The starting design was a 94-residue minibinder against a Bacillaceae phage terminase small subunit of the P27 family.

Target sequence: MKAPEYFNETATKYFDFVVEELIKIDRLNTTDKPIIEGLAFNLSTMEECQKILLKEGFVLEGLHGKKEHPAVAISMKAQSKVLESFKILGLDASMRLKIDKNEDQQSDFIAALIG

Starting binder sequence: SIRNKIINVMAVELIIPDLPSLALVEIELEDGTTYLSQIIIQKSGKMILTSMARSKPGEEYDYDSWFIGLPDDAPEEIREFLDDLGVIDINDNQ

This is the structural model for those sequences.
């Protein structure tokens, strides 16, 4: 299964990662390709928004004082869709996603959450 | 007492090279209210709540009613959950 040609590098990385994880748990179905594409796109959107927000800040100066950066709403919408896609694909709710496999670290956050 | 217990937590963590990790945490309360949280996990281990969406029971998330950090009217159950994890509200982070 291959990512769409129009995917940028980030979305392609997420697509390939999700496909590999679904293969590992024997849940990859070709009919799920549109859902996997949407998941990869929304993950890439969240990462790109995070980069923008870390650089520009979450709050901007507007005409009527301070306002939230537009990337916040975009990120939250993508986040909601990511969680929905995880539920549809049967991925575990506490599943850890690794974008780069150079490091095999267990996150203390997920471990504390699940106990 | 009118406690609204947390009945479900769903979490996904994105580990991105050279960037703080990003955790997505959905918290469901007993009455069906859900909170969708975005948490940055810095390499130091410091965890910062940056954004939160809320959905009323039986409703989908309203993308026009998200918050920067923790909402002022957040239930004590949500506050206690985040505090127990050591998550710092971005509004309190300097």
């Amino acid at each position: 299964m291959k990512a769409p040609e129009y995917f940028n590098e980030t979305a392609t990385k997420y697509f390939d990662f999700v496909v590999e994880e679904l293969i590992k748990i024997d849940r990859l179905n070709t009919t799920d390709k549109p859902i996997i594409e949407g998941l990869a796109f929304n993950l890439s959107t969240m990462e790109e928004c995070q980069k923008i927000l870390l650089k520009e800040g979450f709050v901007l100066e507007g005409l009527h004082g301070k306002k939230e950066h537009p990337a916040v709403a975009i990120s939250m919408k993508a986040q909601s869709k990511v969680l929905e896609s995880f539920k549809i694909l049967g991925l575990d709710a506490s599943m850890r996603l690794k974008i780069d496999k150079n490091e095999d670290q267990q996150s203390d956050f997920i471990a504390a959450l699940i106990g | 007492s009118i406690r609204n217990k947390i009945i479900n937590v769903m979490a996904v963590e994105l580990i991105i090279p050279d960037l703080p990790s990003l955790a997505l945490v959905e918290i469901e309360l007993e009455d069906g209210t859900t909170y969708l949280s975005q948490i940055i996990i810095q390499k130091s281990g410091k965890m910062i709540l940056t954004s939160m969406a809320r959905s009323k029971p039986g409703e989908e998330y309203d993308y026009d009613s998200w918050f920067i950090g923790l909402p002022d009217d957040a239930p004590e159950e949500i506050r206690e959950f985040l505090d127990d994890l050591g998550v710092i509200d971005i509004n309190d982070n300097q």

The binder laid its strands across the target's helices. Binder Met10 and Val12 covered target Leu83 and Phe86, binder Glu26 formed a salt bridge with target Lys87, and binder Gln38 hydrogen-bonded to target Ser75 and Gln79. Binder loop residues Tyr63, Trp66 and Ile68 lay along the target between Glu68 and Ser80, while several hydrophobic side chains gathered around target Phe109. All structures and binding outcomes here came from computation, and none was measured.

## Round 1

Binder Ile40→Glu replaced a third-strand residue resting on target Phe58. The change was predicted to be neutral and was not kept. Glu40 only grazed target Gln50 and Leu54, suggesting that this particular Phe58 contact was dispensable.

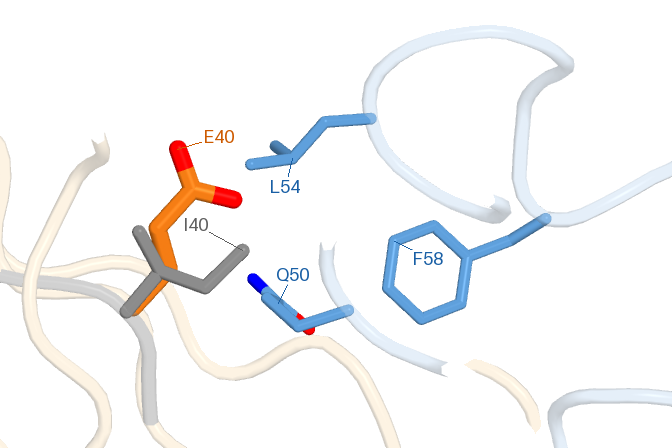
Ile40→Glu, with the old side chain gray, the new one orange, and target Gln50, Leu54 and Phe58 blue. Dashes in these pictures mark polar contacts in a single prediction; the description keeps to bonds found in a majority of the models.

## Round 2

Met10→Phe and Leu19→Asp came together. Binder Met10 touched target Leu83, Phe86, Lys87 and Ala93, and loop residue Leu19 touched target Lys51. Predicted binding was about the same, and neither was retained. Phe10 covered the same patch plus target Asp92, while Asp19 hardly reached Lys51. The patch apparently accepted another large hydrophobic side chain.

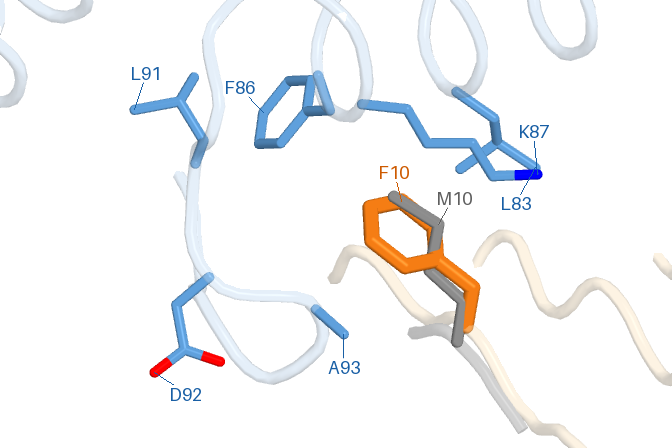
Met10→Phe beside target Leu83, Phe86, Lys87 and Asp92.

## Round 3

Ile48→Tyr altered a binder position without steady target contact, and Trp66→Tyr one touching target Glu68, Val72, Ala73 and Met76. The pair was predicted to be neutral and was dropped. Tyr66 held all those contacts except Glu68, so a smaller ring seemed sufficient.

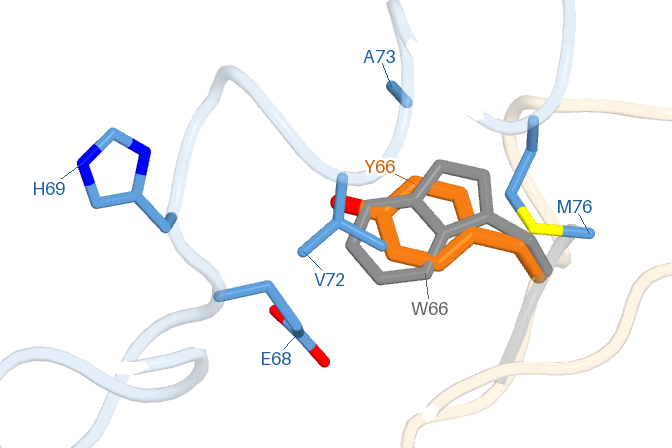
Trp66→Tyr with target Glu68, Val72, Ala73 and Met76.

## Round 4

Ile39→Ala shortened a third-strand binder side chain lying against target Phe109. It was predicted to improve binding greatly, giving a new best design so far. Ala39 made no steady contact, but binder Ala11 gained target Phe109 and Leu113, and binder Ile16 gained target Gln50, while binder Val9 lost Leu113. Removing bulk may have let the Phe109 helix settle against the first strand.

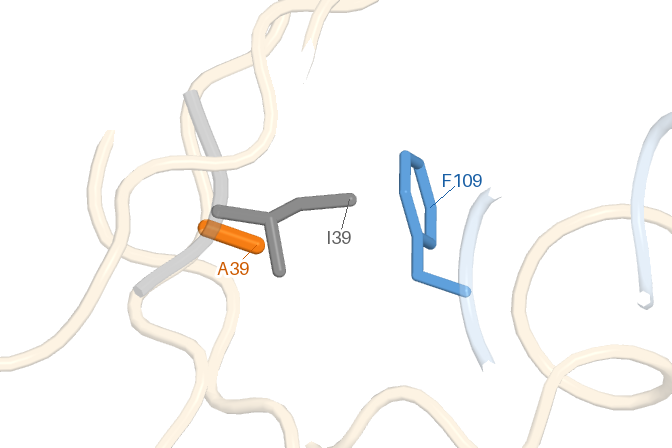
Ile39→Ala beside target Phe109.

## Round 5

Val12→Ile enlarged a binder residue touching target Leu83, Phe86 and Leu97. The result was a comparable predicted binder, so valine stayed. Ile12 kept Leu83 and Phe86 but lost Leu97, and its extra carbon appeared to offer nothing.

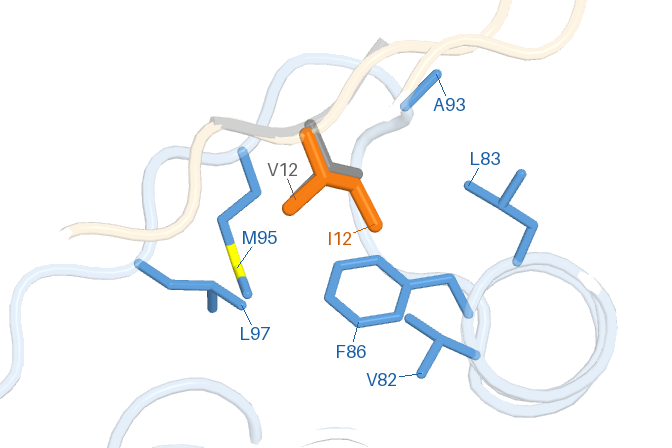
Val12→Ile among target Leu83, Phe86 and Leu97.

## Round 6

Ile40→Glu recurred on the Ala39 design, where binder Ile40 touched target Leu54 and Phe58. Again predicted to be neutral, it was not kept. Glu40 hydrogen-bonded to target Gln50, perhaps offsetting the lost hydrophobic contacts and a lost bond from binder Gln38 to target Ser75.

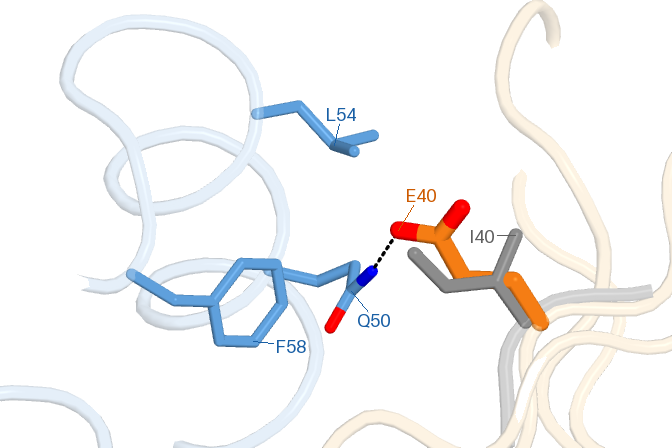
Ile40→Glu near target Gln50, Leu54 and Phe58.

## Round 7

Thr50→Phe and Ile90→Glu changed two binder residues that both touched target Phe58. This much poorer predicted binder was discarded. Phe50 still met the ring, whereas Glu90 had no steady partner. Crowding at position 50 or charge near the aromatic ring could have been responsible.

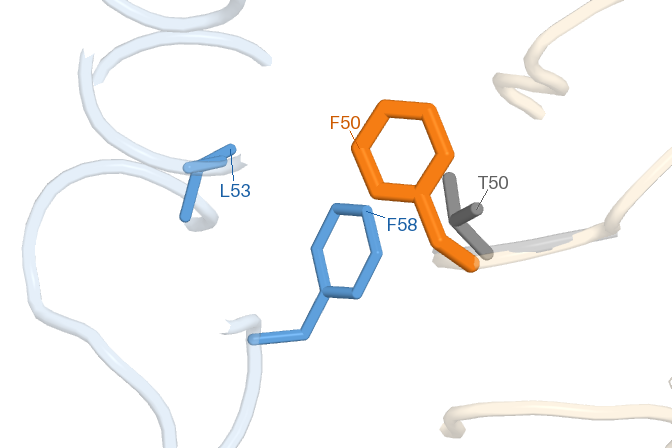
Thr50→Phe with target Leu53 and Phe58.

## Round 8

Ala11→Leu was paired with Leu36→Arg. Binder Ala11 sat against target Phe109 and Leu113, and binder Leu36 against target Ser80. The pair was predicted to be strongly deleterious and was dropped. The binder could not be placed reliably, so contacts offered no explanation, although either larger side chain might have lacked room.

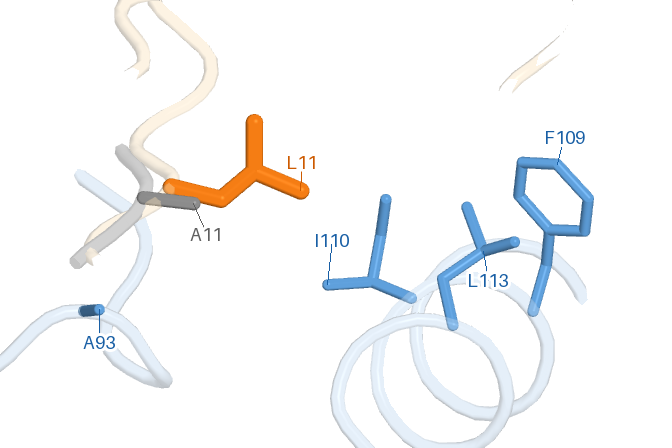
Ala11→Leu with target Ala93, Phe109, Ile110 and Leu113.

## Round 9

Trp66→Tyr and Phe67→Leu altered neighbors in a binder loop. Trp66 now touched target Ala73, and Phe67 had no steady contact. Together they were predicted to be beneficial, and both joined Ala39 in the best design so far. Tyr66 met target Glu68, Val72 and Ala73, Leu67 brushed Glu68, and binder Tyr63 gained target Met76. The loop may have seated better, though this round did not separate the two changes.

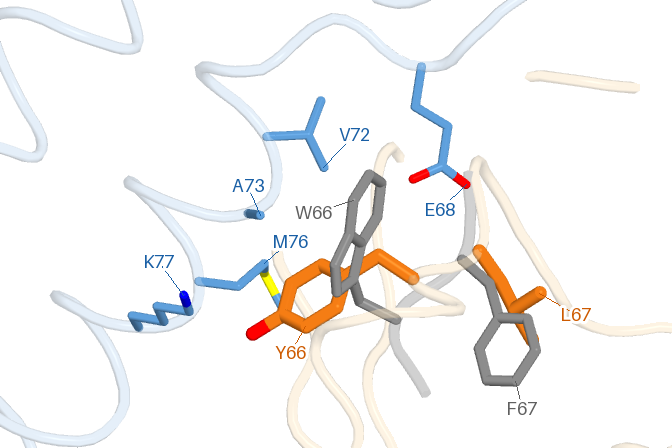
Trp66→Tyr and Phe67→Leu near target Glu68, Val72 and Ala73.

## Round 10

Pro20→Trp came with Gln38→Phe. Binder Pro20 touched target Leu54, while binder Gln38 hydrogen-bonded to target Ser75 and Gln79 and leaned on Met76. Predicted binding was severely impaired, and both were rejected. No dependable arrangement of the complex emerged. Phenylalanine cannot make glutamine's side-chain hydrogen bonds, but the bulky tryptophan could also have mattered.

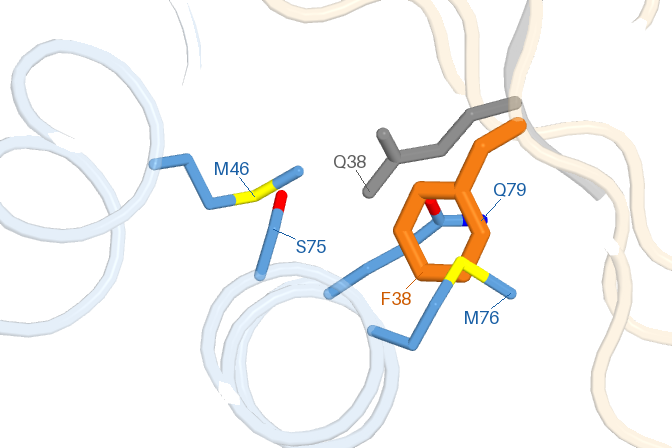
Gln38→Phe laid onto the earlier design's pose, with target Ser75, Met76 and Gln79.

## Round 11

Met10→Glu accompanied Ser37→His. Binder Met10 covered target Leu83, Phe86 and Lys87, and the backbone of binder Ser37 bonded to target Gln79. The variant was a poorer predicted binder and was set aside. His37 preserved the backbone bond, and Glu10 formed a salt bridge with Lys87, which probably did not repay the lost hydrophobic cover.

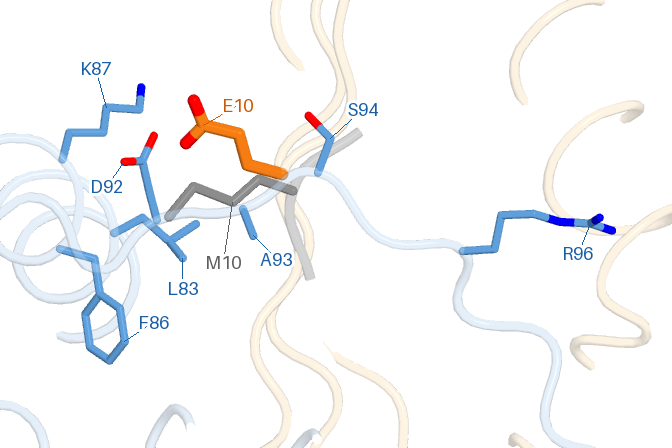
Met10→Glu beside target Leu83, Phe86 and Lys87.

## Round 12

Pro20→Ala and Tyr63→Gln changed two binder loops, where Pro20 touched target Leu54 and Tyr63 touched target Met76 and Lys77. They were predicted to impair binding and were not kept. Ala20 only skimmed target Gln50 and Leu54, and Gln63 made no lasting contact. Either loss of nonpolar surface could explain the decline.

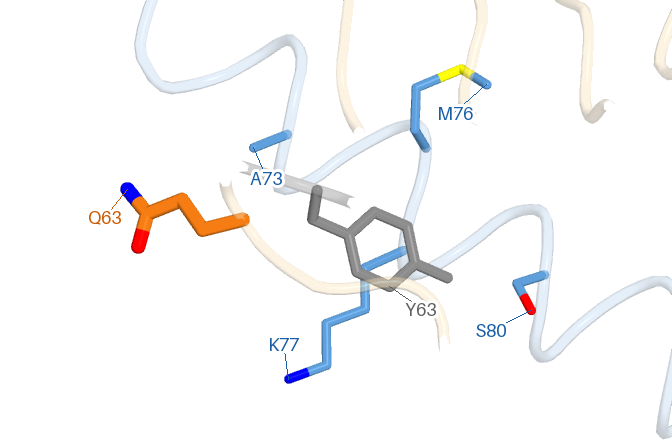
Tyr63→Gln with target Met76, Lys77 and Ser80.

## Round 13

Leu14→Lys was combined with Ala53→Tyr. Binder Leu14 nestled against target Tyr14 and Leu43, and binder Ala53 lightly touched target Met76. The combination was predicted to be highly deleterious and was discarded. Its placement was too uncertain to show contacts. Charge in a hydrophobic site and crowding near Met76 were both plausible causes.

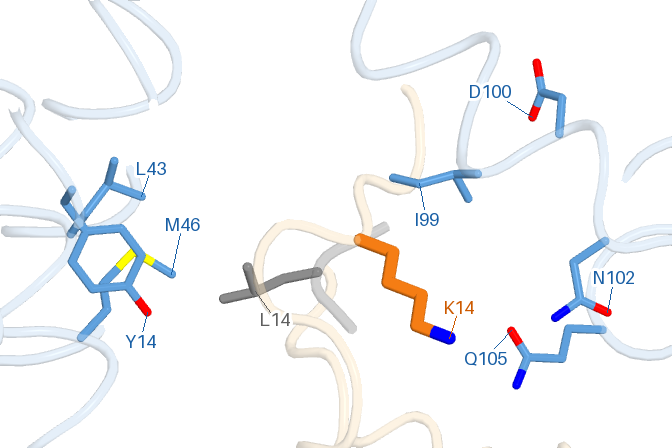
Leu14→Lys with target Tyr14, Leu43 and Met46.

## Round 14

Ile40→Glu returned alongside Tyr66→Trp. Binder Ile40 touched target Phe58, and binder Tyr66 touched target Glu68, Val72 and Ala73. The pair was predicted to improve binding and entered the best design so far. Glu40 hydrogen-bonded to target Gln50, and Trp66 moved to target Val59, Lys67 and Glu68. Binder Leu67 gained contact with Glu68 and Val72, plus a backbone bond to Glu68. This design differed from the neutral round 6 variant only by Leu67, suggesting that leucine enabled the better loop arrangement.

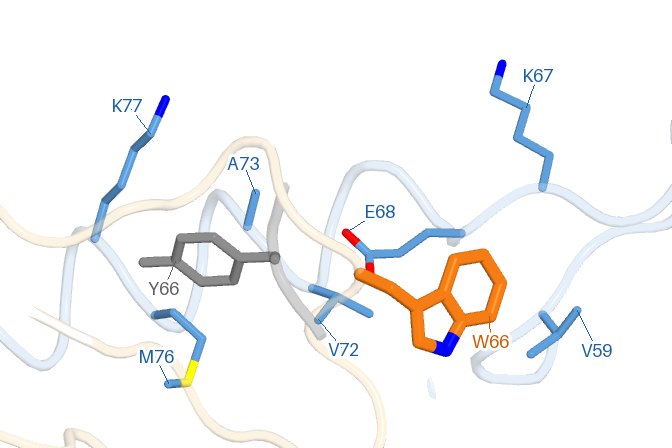
Tyr66→Trp with target Val59, Lys67, Glu68 and Val72.

## Round 15

Leu24→Phe came with Tyr61→Phe. Binder Leu24 lay against target Met46 and Gln79, and binder Tyr61 against target Ser80. A far poorer predicted binder resulted, and neither change stayed. Phe24 additionally reached target Val82 and Leu83, but binder Val12 lost Leu83 and Phe61 scarcely met Ser80. The ring at position 24 may have displaced its neighbors, though the missing hydroxyl could also have contributed.

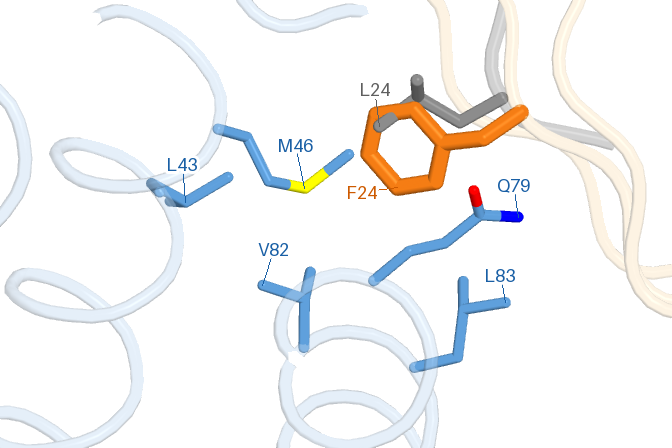
Leu24→Phe among target Met46, Gln79, Val82 and Leu83.

## Round 16

Leu36→Ser was made with Met47→Asn. Binder Leu36 spanned target Met76, Gln79 and Ser80, while binder Met47 had no steady contact. They were predicted to impair binding greatly and were dropped. The binder shifted, leaving Ser36 faintly touching Met76 and Gln79, and Asn47 grazing target Phe109. Losing leucine's bulk likely removed a central support, although that change was not isolated.

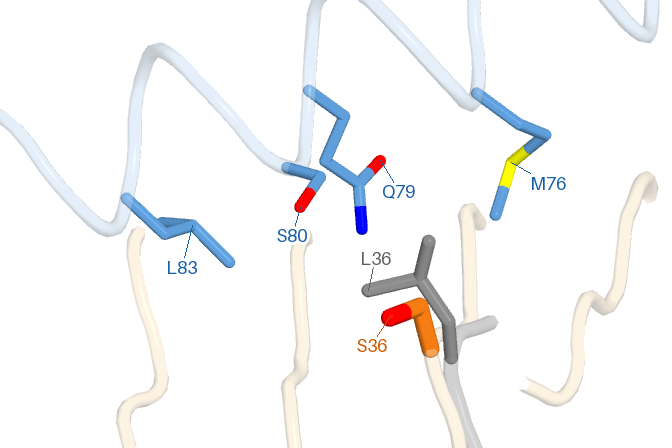
Leu36→Ser facing target Met76, Gln79 and Ser80.

## Round 17

Ser51→Val and Trp66→His came next. Binder Ser51 touched target Met76, and binder Trp66 touched target Val59, Lys67 and Glu68. The predicted effect was neutral, so neither was adopted. Val51 added target Phe58 and Val72, while His66 exchanged tryptophan's contacts for a backbone bond to Glu68. Gains and losses may have cancelled.

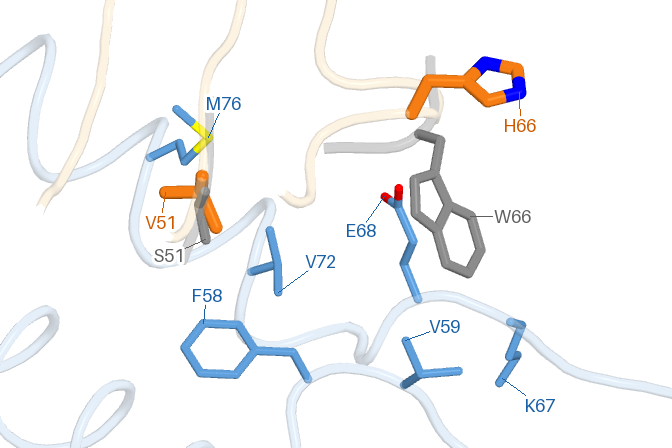
Ser51→Val and Trp66→His with target Phe58, Glu68, Val72 and Met76.

## Round 18

Leu22→Phe enlarged a second-strand binder residue touching target Gln50. It was predicted to be deleterious and was not kept. Phe22 added target Leu54 and binder Gln38 gained a bond to Gln50, but binder Ile16 and Glu40 lost their interactions with Gln50, and binder Val25 lost its backbone bond to target Gln79. The ring probably disturbed an already filled site.

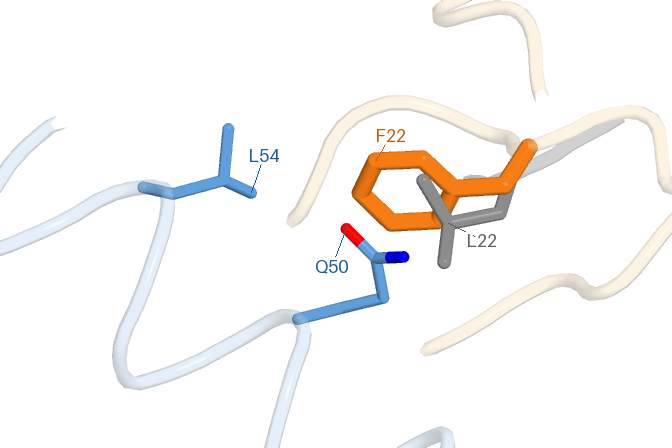
Leu22→Phe beside target Gln50 and Leu54.

## Final design

The best design overall came from round 14 and was a far better predicted binder than the start. It carried Ile39→Ala, Ile40→Glu and Phe67→Leu, with Trp66 restored, and its interface was modelled with confidence.

Final binder sequence: SIRNKIINVMAVELIIPDLPSLALVEIELEDGTTYLSQAEIQKSGKMILTSMARSKPGEEYDYDSWLIGLPDDAPEEIREFLDDLGVIDINDNQ

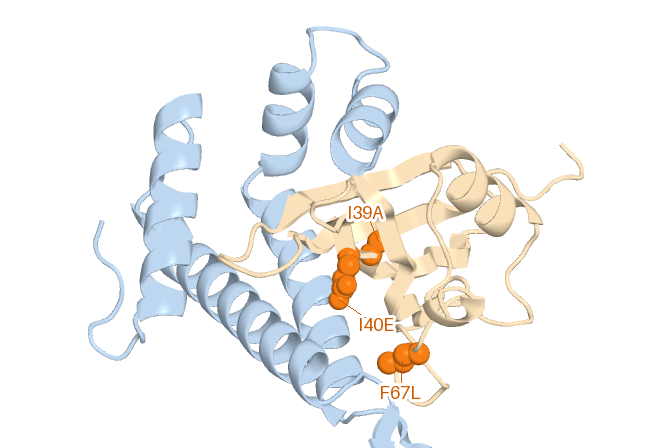
The final complex, with the target pale blue, the binder pale orange and side chains that differ from the start as orange spheres.

## What the target wants

The predictions favored hydrophobic binder side chains along the target's helices: Met10 and Val12 on Leu83 and Phe86, Leu14 on Tyr14, Leu22 on Gln50, Leu24 on Met46, and Leu36 and Tyr63 on Met76. Binder Thr50 and Ile90 flanked target Phe58. Polar links ran from binder Gln38 to target Ser75 and Gln79, and from binder Glu26 to target Lys87. Binder Glu40 bonded to target Gln50 but was neutral alone.

The clearest predicted preference was for a small side chain at binder position 39. Leucine at 67 was also favored, beside an aromatic residue at 66. The predictions argued against phenylalanine at 22 and, less certainly because the changes came in pairs, against charge at 10, 14, 36 or 90, extra bulk at 11, 24, 38 or 50, and smaller polar replacements for Leu36 or Tyr63.